# Mutating a Nanobody Against a DUF503 Domain-Containing Protein

The target is a DUF503 domain-containing protein from Chloroflexota.

Target sequence: MQVLVFKIKIRLHDSRSLKNKRQFVKSTSTVIQKKFNVSIAEVEDQDLWQLATFGISISGNSSYHLRSQIFNIVKLIEESKENISIIDSYEEILTGF

Starting nanobody, with residues numbered sequentially along the chain: QVQLQESGGGLVQPGGSLRLSCAASGSLDRVLATGWYRQDPGKGRELVALIYFNGSPRYAGSVKGRFTISRDNAKNTVYLEMSSLKPEDTAVYYCNARDFGSRGRLQDFWGQGTQVTVSS

In silico complex, binder last:
Amino acid sequence: MQVLVFKIKIRLHDSRSLKNKRQFVKSTSTVIQKKFNVSIAEVEDQDLWQLATFGISISGNSSYHLRSQIFNIVKLIEESKENISIIDSYEEILTGF
Amino acid sequence: QVQLQESGGGLVQPGGSLRLSCAASGSLDRVLATGWYRQDPGKGRELVALIYFNGSPRYAGSVKGRFTISRDNAKNTVYLEMSSLKPEDTAVYYCNARDFGSRGRLQDFWGQGTQVTVSS
Repeated sequence: MQVLVFKIKIRLHDSRSLKNKRQFVKSTSTVIQKKFNVSIAEVEDQDLWQLATFGISISGNSSYHLRSQIFNIVKLIEESKENISIIDSYEEILTGF
Repeated sequence: QVQLQESGGGLVQPGGSLRLSCAASGSLDRVLATGWYRQDPGKGRELVALIYFNGSPRYAGSVKGRFTISRDNAKNTVYLEMSSLKPEDTAVYYCNARDFGSRGRLQDFWGQGTQVTVSS
């Protein structure tokens, strides 16, 4: 069994309140959960209205497939109609389970 | 770690066409995205076009309808067909690939750049 863990930090250039940020987090999390069957949560920067940091995990048996799913998630985020930037991201595949 | 080598830049008249090529050292369908950015002196690099690992293209609004990005997986090469060129398209064009590097960070890998000049 393999597990991909992924953390992605997003700047929301047009967010003007914590409510704006939380709406982005909820909408984005819902779309990703429905499309990709992954675990996703906001894991850092919860009190910052222009930063959203997601933690994502996916289990599987193929590093290629797990990475392809993360690539599709990043593509979805980059194609967002909102004025955002990905400012950092980290990924690791855990094995030996 | 992908290595990128660009070719095809040059001087053209307004309304002309150019084709940029970027040869890569590895499989382009196994990185997140490959494409081109451009840069005016003293400014940051701006997206022109990219093609994702799955073949989906993305274009900057200023070039949509005039530029076409494509990829040849057998040759590990990405192409930018530029048509209806304007003086505003004058820039250094950089081939780019985005993938996870060492330590698991999503990173940009760059070619050396090729000059495109659109002038009478």

The structures and binding effects described here are all computed, not measured, and could be wrong.

## Tyr52Phe/Arg103Asn/Arg105Lys

The first parent, meaning the best design so far, was the starting nanobody. Its Tyr52, in CDR2, packed against the target's Lys75 and hydrogen-bonded to the target's Glu78. In CDR3, Arg103 only grazed the target's Tyr90, while Arg105 formed a salt bridge with Asp88 and lay against Tyr90. The triple mutant underperformed the parent by a wide margin in silico. The model gave no dependable placement for the new side chains. Phenylalanine lacks the hydroxyl that tyrosine can use for hydrogen bonding, which may have contributed, but the three mutations cannot be separated.

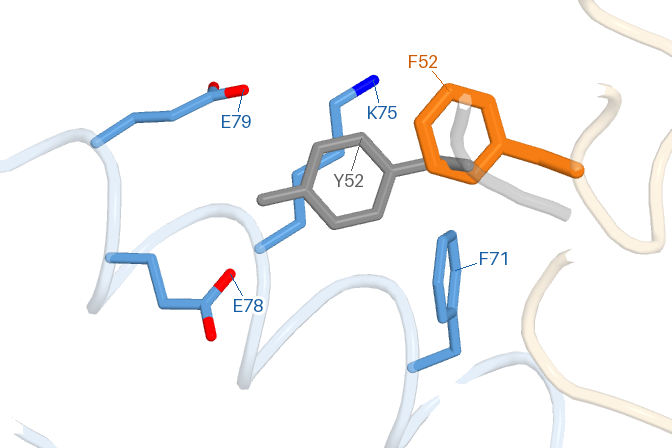
Close-up of Tyr52Phe, with the old side chain in gray, the new one in orange and the target's Phe71, Lys75, Glu78 and Glu79 in blue. Dashes in these pictures mark polar contacts in a single prediction; a bond that most other predictions lack is treated as absent in the text.

## Arg30Lys/Tyr52Arg/Arg105Leu

The parent was still the starting design. Its Arg30, in CDR1, brushed the target's Phe71; Tyr52 and Arg105 made the contacts with Lys75, Glu78, Asp88 and Tyr90 described above. This combination was computed to be strongly unfavorable, and its binding arrangement could not be modelled reliably. Leucine has no charge with which to answer the target's Asp88, a likely part of the loss, although any of the three mutations could have contributed.

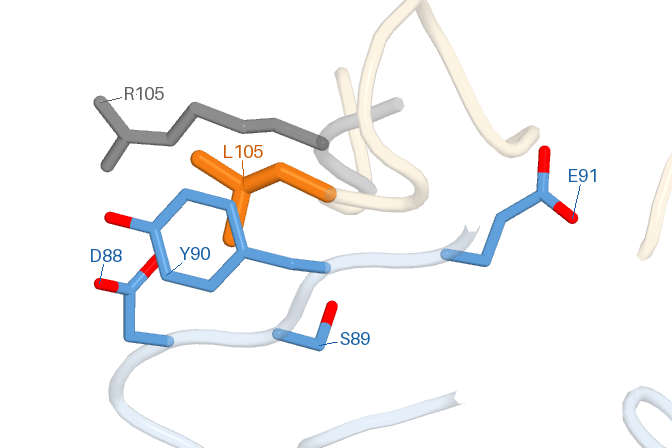
Close-up of Arg105Leu, laid onto the earlier design's pose, with the target's Asp88, Ser89, Tyr90 and Glu91.

## Phe53Asn

Phe53, in CDR2, packed on the target's Ser68, Phe71 and Asn72. Asparagine replaced it as a single mutation. The modelled interaction got much weaker, and the parent stayed in place. No trustworthy contacts could be assigned to Asn53. The likely reason is the loss of a large aromatic surface beside the target's Phe71, at least in this parent.

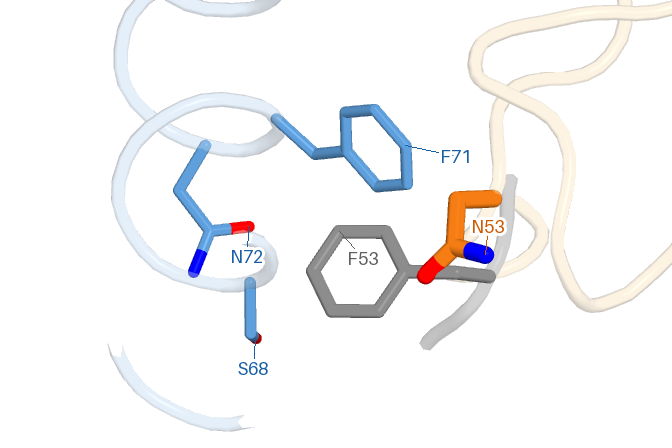
Close-up of Phe53Asn, with the target's Ser68, Phe71 and Asn72.

## Arg30Tyr/Leu32Phe/Gly104Val

In the parent, Arg30 touched the target's Phe71 lightly, and Leu32, also in CDR1, packed on Phe71 and Val74. Gly104, in CDR3, shared a backbone-to-backbone hydrogen bond with the target's Glu91. Together the three mutations were expected to hurt badly. The predicted complex was too uncertain to show what replaced the old contacts. Valine is bulkier than glycine and may have disturbed the CDR3 backbone, but this mutant cannot assign the blame.

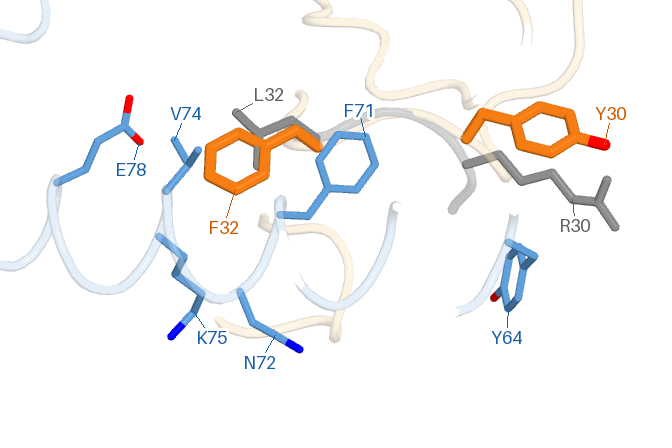
Close-up of Leu32Phe and Arg30Tyr, laid onto the earlier design's pose, with the target's Tyr64, Phe71, Asn72, Val74, Lys75 and Glu78.

## Asp99Ile

Asp99, in CDR3, made only slight contact with the target's Phe71. Changing it to isoleucine outperformed the parent in silico, so Asp99Ile was carried forward. Ile99 itself made no steady contact with the target. Elsewhere, the binder's Arg30 now packed on the target's Arg67 and Phe71, despite the like charge of Arg67. Phe100 lost its packing on Ile70 and Glu91, and Gly104 lost its hydrogen bond with Glu91. These mixed changes do not explain the gain; removing a negative charge from a loop that faces acidic target residues may have helped.

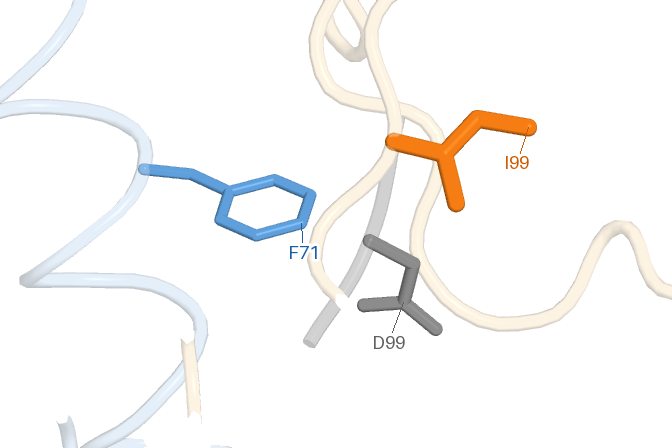
Close-up of Asp99Ile, with the target's Phe71.

## Leu32Phe/Phe100Trp

In the new parent, Leu32 packed on the target's Phe71 and Val74, and the binder's Phe100, in CDR3, packed on Phe6 and Phe71. Both positions received larger aromatic side chains. The double mutant underperformed the parent in silico, though not drastically. Phe32 covered Phe71, Val74, Lys75 and Glu78, while Trp100 packed on Phe6, Ile70 and Val74 but no longer on Phe71. Asn54 gained packing on Phe71; Arg30 lost its own there, and Phe53 lost Asn72. Tryptophan's extra bulk may have fitted poorly, but the pair does not isolate it.

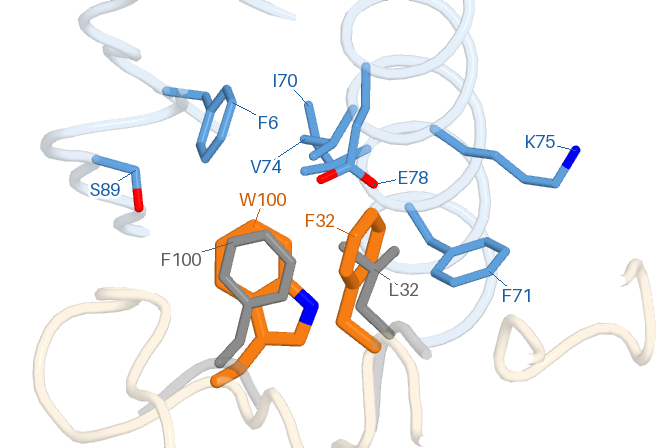
Close-up of Phe100Trp and Leu32Phe, with the target's Phe6, Ile70, Phe71, Val74, Lys75, Glu78 and Ser89.

## Leu32His/Arg103Leu

Leu32 still packed on the target's Phe71 and Val74 in the parent. Arg103 now did more than before: it packed on and hydrogen-bonded to the target's Tyr90, and its backbone paired with that of Glu91. The double mutant was computed to be highly unfavorable, without a pose firm enough to read. Histidine is more polar than leucine, a plausible handicap beside Phe71 and Val74, while leucine at 103 could not replace arginine's polar interactions. Their shares remain unknown.

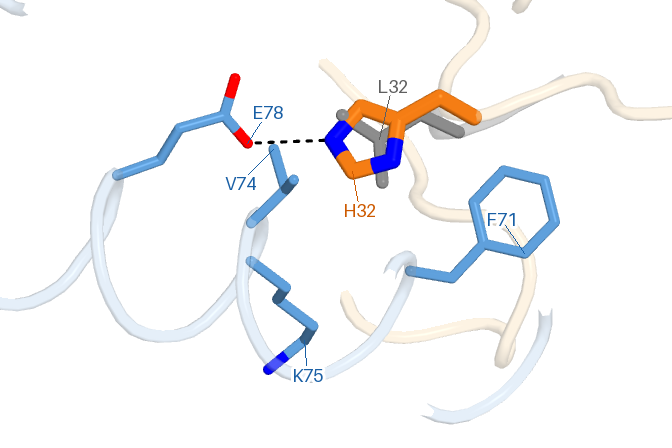
Close-up of Leu32His, with the target's Phe71, Val74, Lys75 and Glu78.

## Asn54His/Arg105Met

Asn54, in CDR2, lightly touched the target's Asn72 and Lys75, and Arg105 kept its salt bridge with Asp88. With histidine and methionine in their places, the modelled interaction became far weaker, and neither new side chain could be placed with any certainty. Methionine is uncharged, so losing the ionic partner of Asp88 is a reasonable suspect; the effect of histidine was not separated from it.

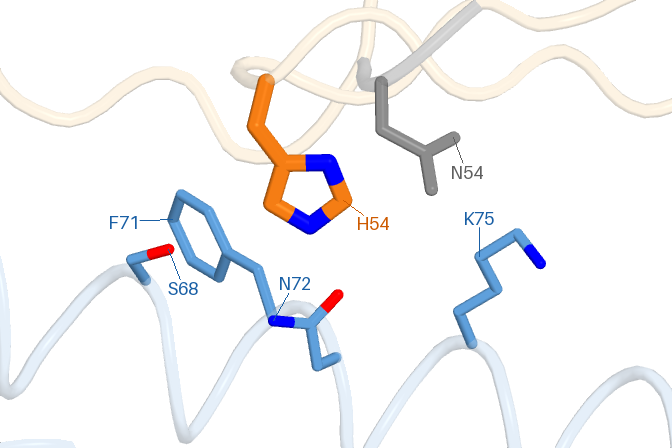
Close-up of Asn54His, with the target's Ser68, Phe71, Asn72 and Lys75.

## Leu32Phe/Phe53Asn

In the parent carrying Ile99, Leu32 packed on the target's Phe71 and Val74, and the binder's Phe53 packed on Phe71 and Asn72. This mutant exchanged both residues at once. It was computed to be favorable, and both mutations entered the new parent. Phe32 packed on Phe71, Val74 and Lys75, while Asn53 kept contact with Phe71. Tyr52 added packing on Phe71 and Glu79, and Asn54 on Phe71; Arg30 and Phe100 lost theirs on Phe71. The aromatic ring at 32 may have made up for the one removed at 53, which would fit the poor result of Phe53Asn alone in the starting design.

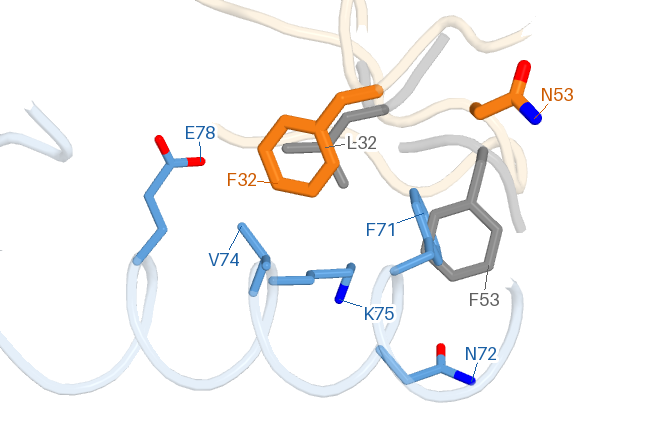
Close-up of Leu32Phe and Phe53Asn, with the target's Phe71, Asn72, Val74, Lys75 and Glu78.

## Gly104Ser/Arg105Lys

Gly104 now used its backbone to hydrogen-bond to the target's Ser89, next to the Arg105 salt bridge with Asp88. Replacing the two neighbors was expected to hurt severely, and the model lost any clear view of how they would sit. Lysine keeps the positive charge, so charge loss cannot explain this result. Serine's added side chain may have disturbed the backbone contact, but either mutation could be responsible.

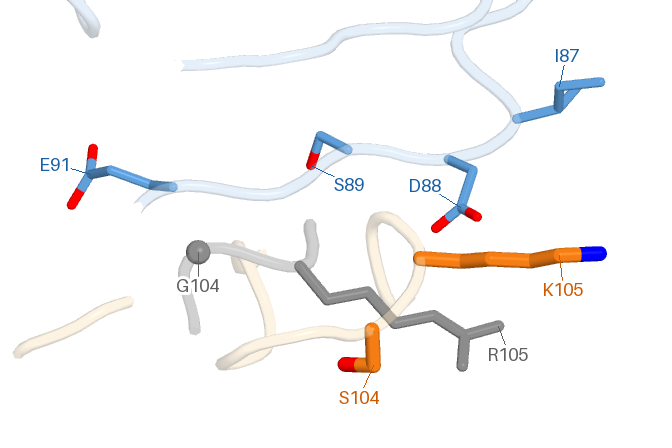
Close-up of Gly104Ser and Arg105Lys, laid onto the earlier design's pose, with the target's Ile87, Asp88, Ser89 and Glu91.

## Asn54Met/Leu106Lys

Asn54 packed on the target's Phe71 in this parent. Leu106, in CDR3, packed on the target's Ile86, and its backbone hydrogen-bonded to Ser89. The double mutant fell far behind the parent in silico, with no reliable contacts for either replacement. Putting lysine's charge against nonpolar Ile86 is a likely problem, though Asn54Met was never tested apart from it.

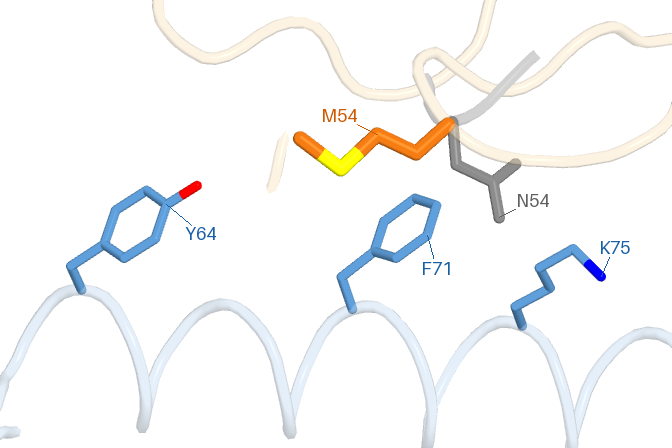
Close-up of Asn54Met, laid onto the earlier design's pose, with the target's Tyr64, Phe71 and Lys75.

## Arg30Lys

By this stage the binder's Arg30 formed a salt bridge with the target's Glu91 and packed on Arg67, whose like charge lay close by. Lysine was substituted alone. This conservative-looking mutation was computed to be very unfavorable, and the contacts of Lys30 could not be resolved. Since both residues are positively charged, charge alone was evidently not enough; arginine's larger, flatter charged group may suit the site better.

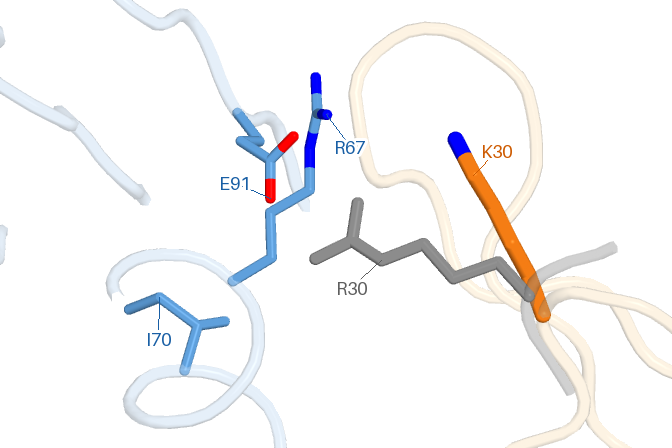
Close-up of Arg30Lys, with the target's Arg67, Ile70 and Glu91.

## Phe32Tyr

Phe32 packed on the target's Phe71, Val74 and Lys75. Tyrosine keeps the aromatic ring and adds a hydroxyl. Even so, the modelled interaction weakened greatly, and the parent was retained. The new ring had no dependable position. The added polar group probably sat poorly in a largely nonpolar contact.

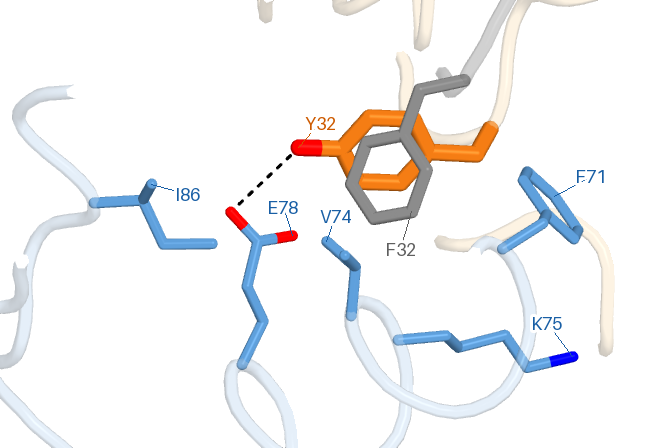
Close-up of Phe32Tyr, with the target's Phe71, Val74, Lys75, Glu78 and Ile86.

## Ser56Ile

Ser56, in CDR2, made slight contact with the target's Lys75. Isoleucine took its place, and the mutant underperformed by a large margin in silico. Here the contact could be seen: Ile56 packed on Lys75. More contact did not mean a better prediction, perhaps because a nonpolar side chain offers little to a charged one.

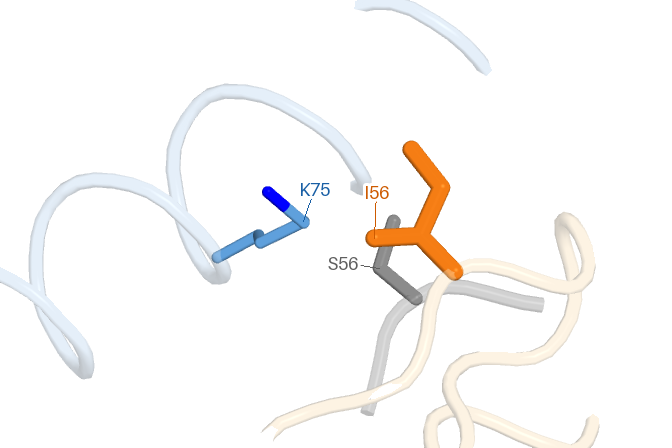
Close-up of Ser56Ile, with the target's Lys75.

## Phe32Arg

Position 32 was next given a positive charge in place of the ring that packed on the target's Phe71, Val74 and Lys75. Phe32Arg was expected to hurt binding a great deal, and no stable arrangement emerged for Arg32. Repulsion from the target's Lys75, together with the loss of the nonpolar ring, is the probable cause.

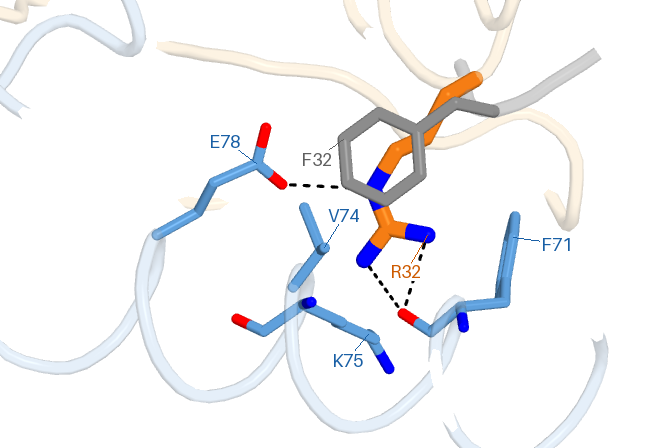
Close-up of Phe32Arg, with the target's Phe71, Val74, Lys75 and Glu78.

## Asp29Ser/Phe32Leu/Asn53Phe

Asp29, in CDR1, had no steady target contact; Phe32 packed on the target's Phe71, Val74 and Lys75, and Asn53 on Phe71. The mutant restored the starting residues at 32 and 53 and added serine at 29. It was computed to be unfavorable, by a moderate margin. Leu32 reached only Phe71, while Phe53 packed on Phe71 and Asn72. Arg30 and Phe100 regained Phe71, but Tyr52 lost Phe71 and Glu79, and Asn54 lost Phe71. The smaller side chain at 32 may explain some of the decline, though the mutations were not separated.

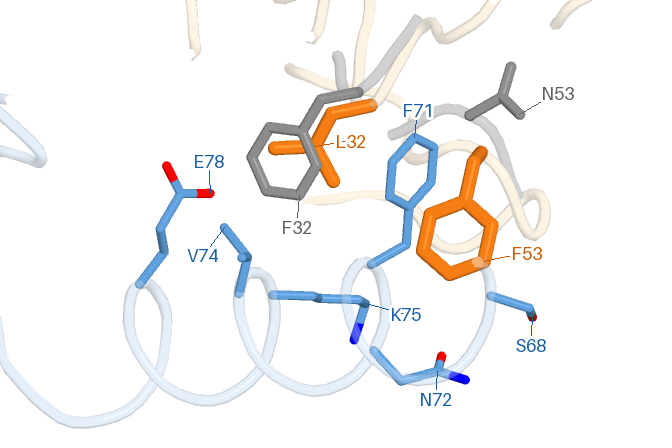
Close-up of Phe32Leu and Asn53Phe, with the target's Ser68, Phe71, Asn72, Val74, Lys75 and Glu78.

## Arg58Tyr

Arg58, in CDR2, formed a salt bridge with the target's Glu78. With tyrosine there instead, the mutant did much worse than the parent in silico. Tyr58 made no steady contact. Phe32 gained packing on Glu78, but Tyr52 lost its packing on Phe71 and Glu79. The missing positive charge opposite Glu78 is the simplest explanation.

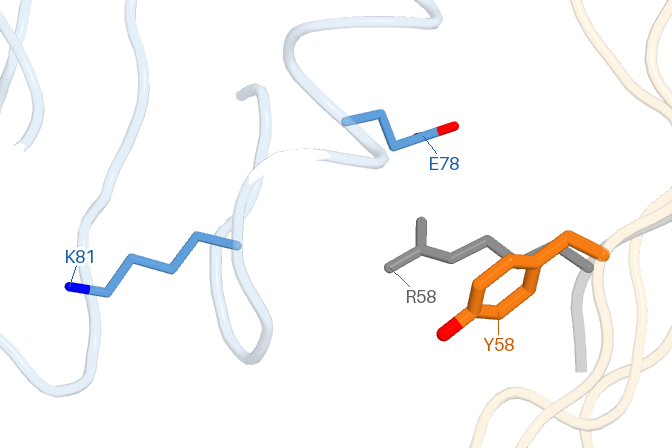
Close-up of Arg58Tyr, with the target's Glu78 and Lys81.

## Phe32Ile/Arg103Lys/Arg105Asn

The parent's Phe32 packed on the target's Phe71, Val74 and Lys75; Arg103 packed on Tyr90 and paired backbone-to-backbone with Glu91; Arg105 bridged to Asp88. Changing all three was predicted to weaken binding sharply, and the replacements had no clear contacts. Asparagine cannot supply the positive charge that faced Asp88, a likely contributor among three possible ones.

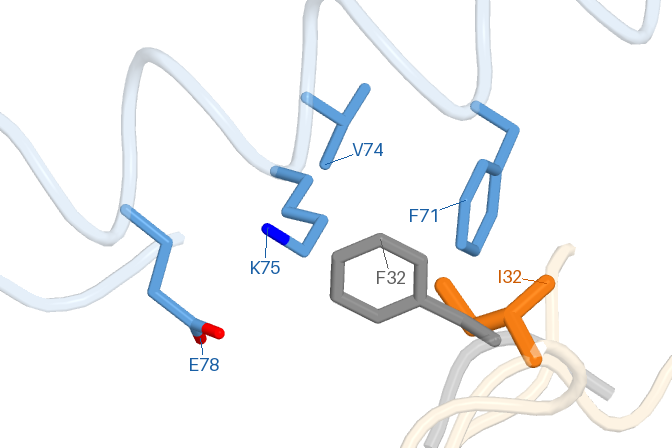
Close-up of Phe32Ile, laid onto the earlier design's pose, with the target's Phe71, Val74, Lys75 and Glu78.

## Asn54Asp/Gly101Ser/Gln107Glu

Asn54 packed on the target's Phe71, while Gly101 and Gln107, both in CDR3, had no steady target contact. The triple mutant outperformed the parent in silico, and all three mutations were kept. Asp54 held its packing on Phe71 and added a salt bridge with the target's Lys75, to which Ser56 now also hydrogen-bonded. Ser101 and Glu107 still made no steady contact. The new charge pairing probably helped, but the other two mutations cannot be ruled out.

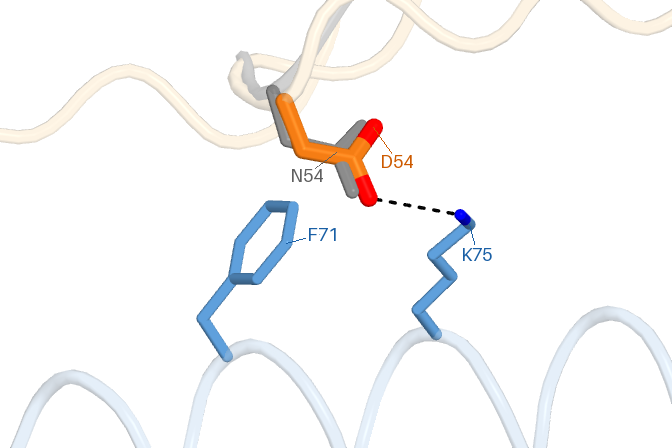
Close-up of Asn54Asp, with the target's Phe71 and Lys75.

## The Resulting Design

That mutant was the best design overall, and it was predicted to be far better than the starting nanobody. It combined Leu32Phe, Phe53Asn, Asn54Asp, Asp99Ile, Gly101Ser and Gln107Glu.

Final sequence: QVQLQESGGGLVQPGGSLRLSCAASGSLDRVFATGWYRQDPGKGRELVALIYNDGSPRYAGSVKGRFTISRDNAKNTVYLEMSSLKPEDTAVYYCNARIFSSRGRLEDFWGQGTQVTVSS

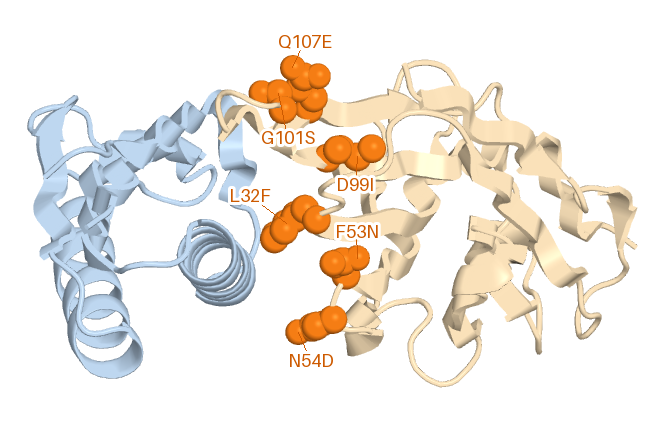
The whole final complex, with the target in pale blue, the binder in pale orange and the side chains that differ from the start as orange spheres.

## What This Target Wants from a Binder

The predictions favor a nonpolar aromatic side chain at position 32, against the target's Phe71, Val74 and Lys75. Phenylalanine served best in the later parent; tyrosine and arginine each failed alone, and histidine and isoleucine failed in combinations. Position 53 depended on context: asparagine did badly in the starting design but was accepted alongside Phe32.

Charge matching matters around this core. The models favor arginine at 58 and 98 facing the target's Glu78, although position 98 was never varied. They also favor arginine at 30 near Glu91, where lysine was not an adequate substitute. Aspartate at 54 and a small polar serine at 56 suit Lys75; isoleucine at 56 is best avoided. Tyr52 appears useful for its contacts with Phe71, Lys75, Glu78 and Glu79, but its replacements were tested only in combinations.

In CDR3, the safest predicted choice is to keep Phe100, Arg103, Gly104, Arg105 and Leu106. Every mutant that altered one of them lost ground, though always with other mutations present, so their individual importance remains uncertain. Arg105 faces Asp88, and Leu106 packs on Ile86. Ile99 was favorable on its own despite making no steady contact, a reminder that visible contacts do not explain every predicted gain.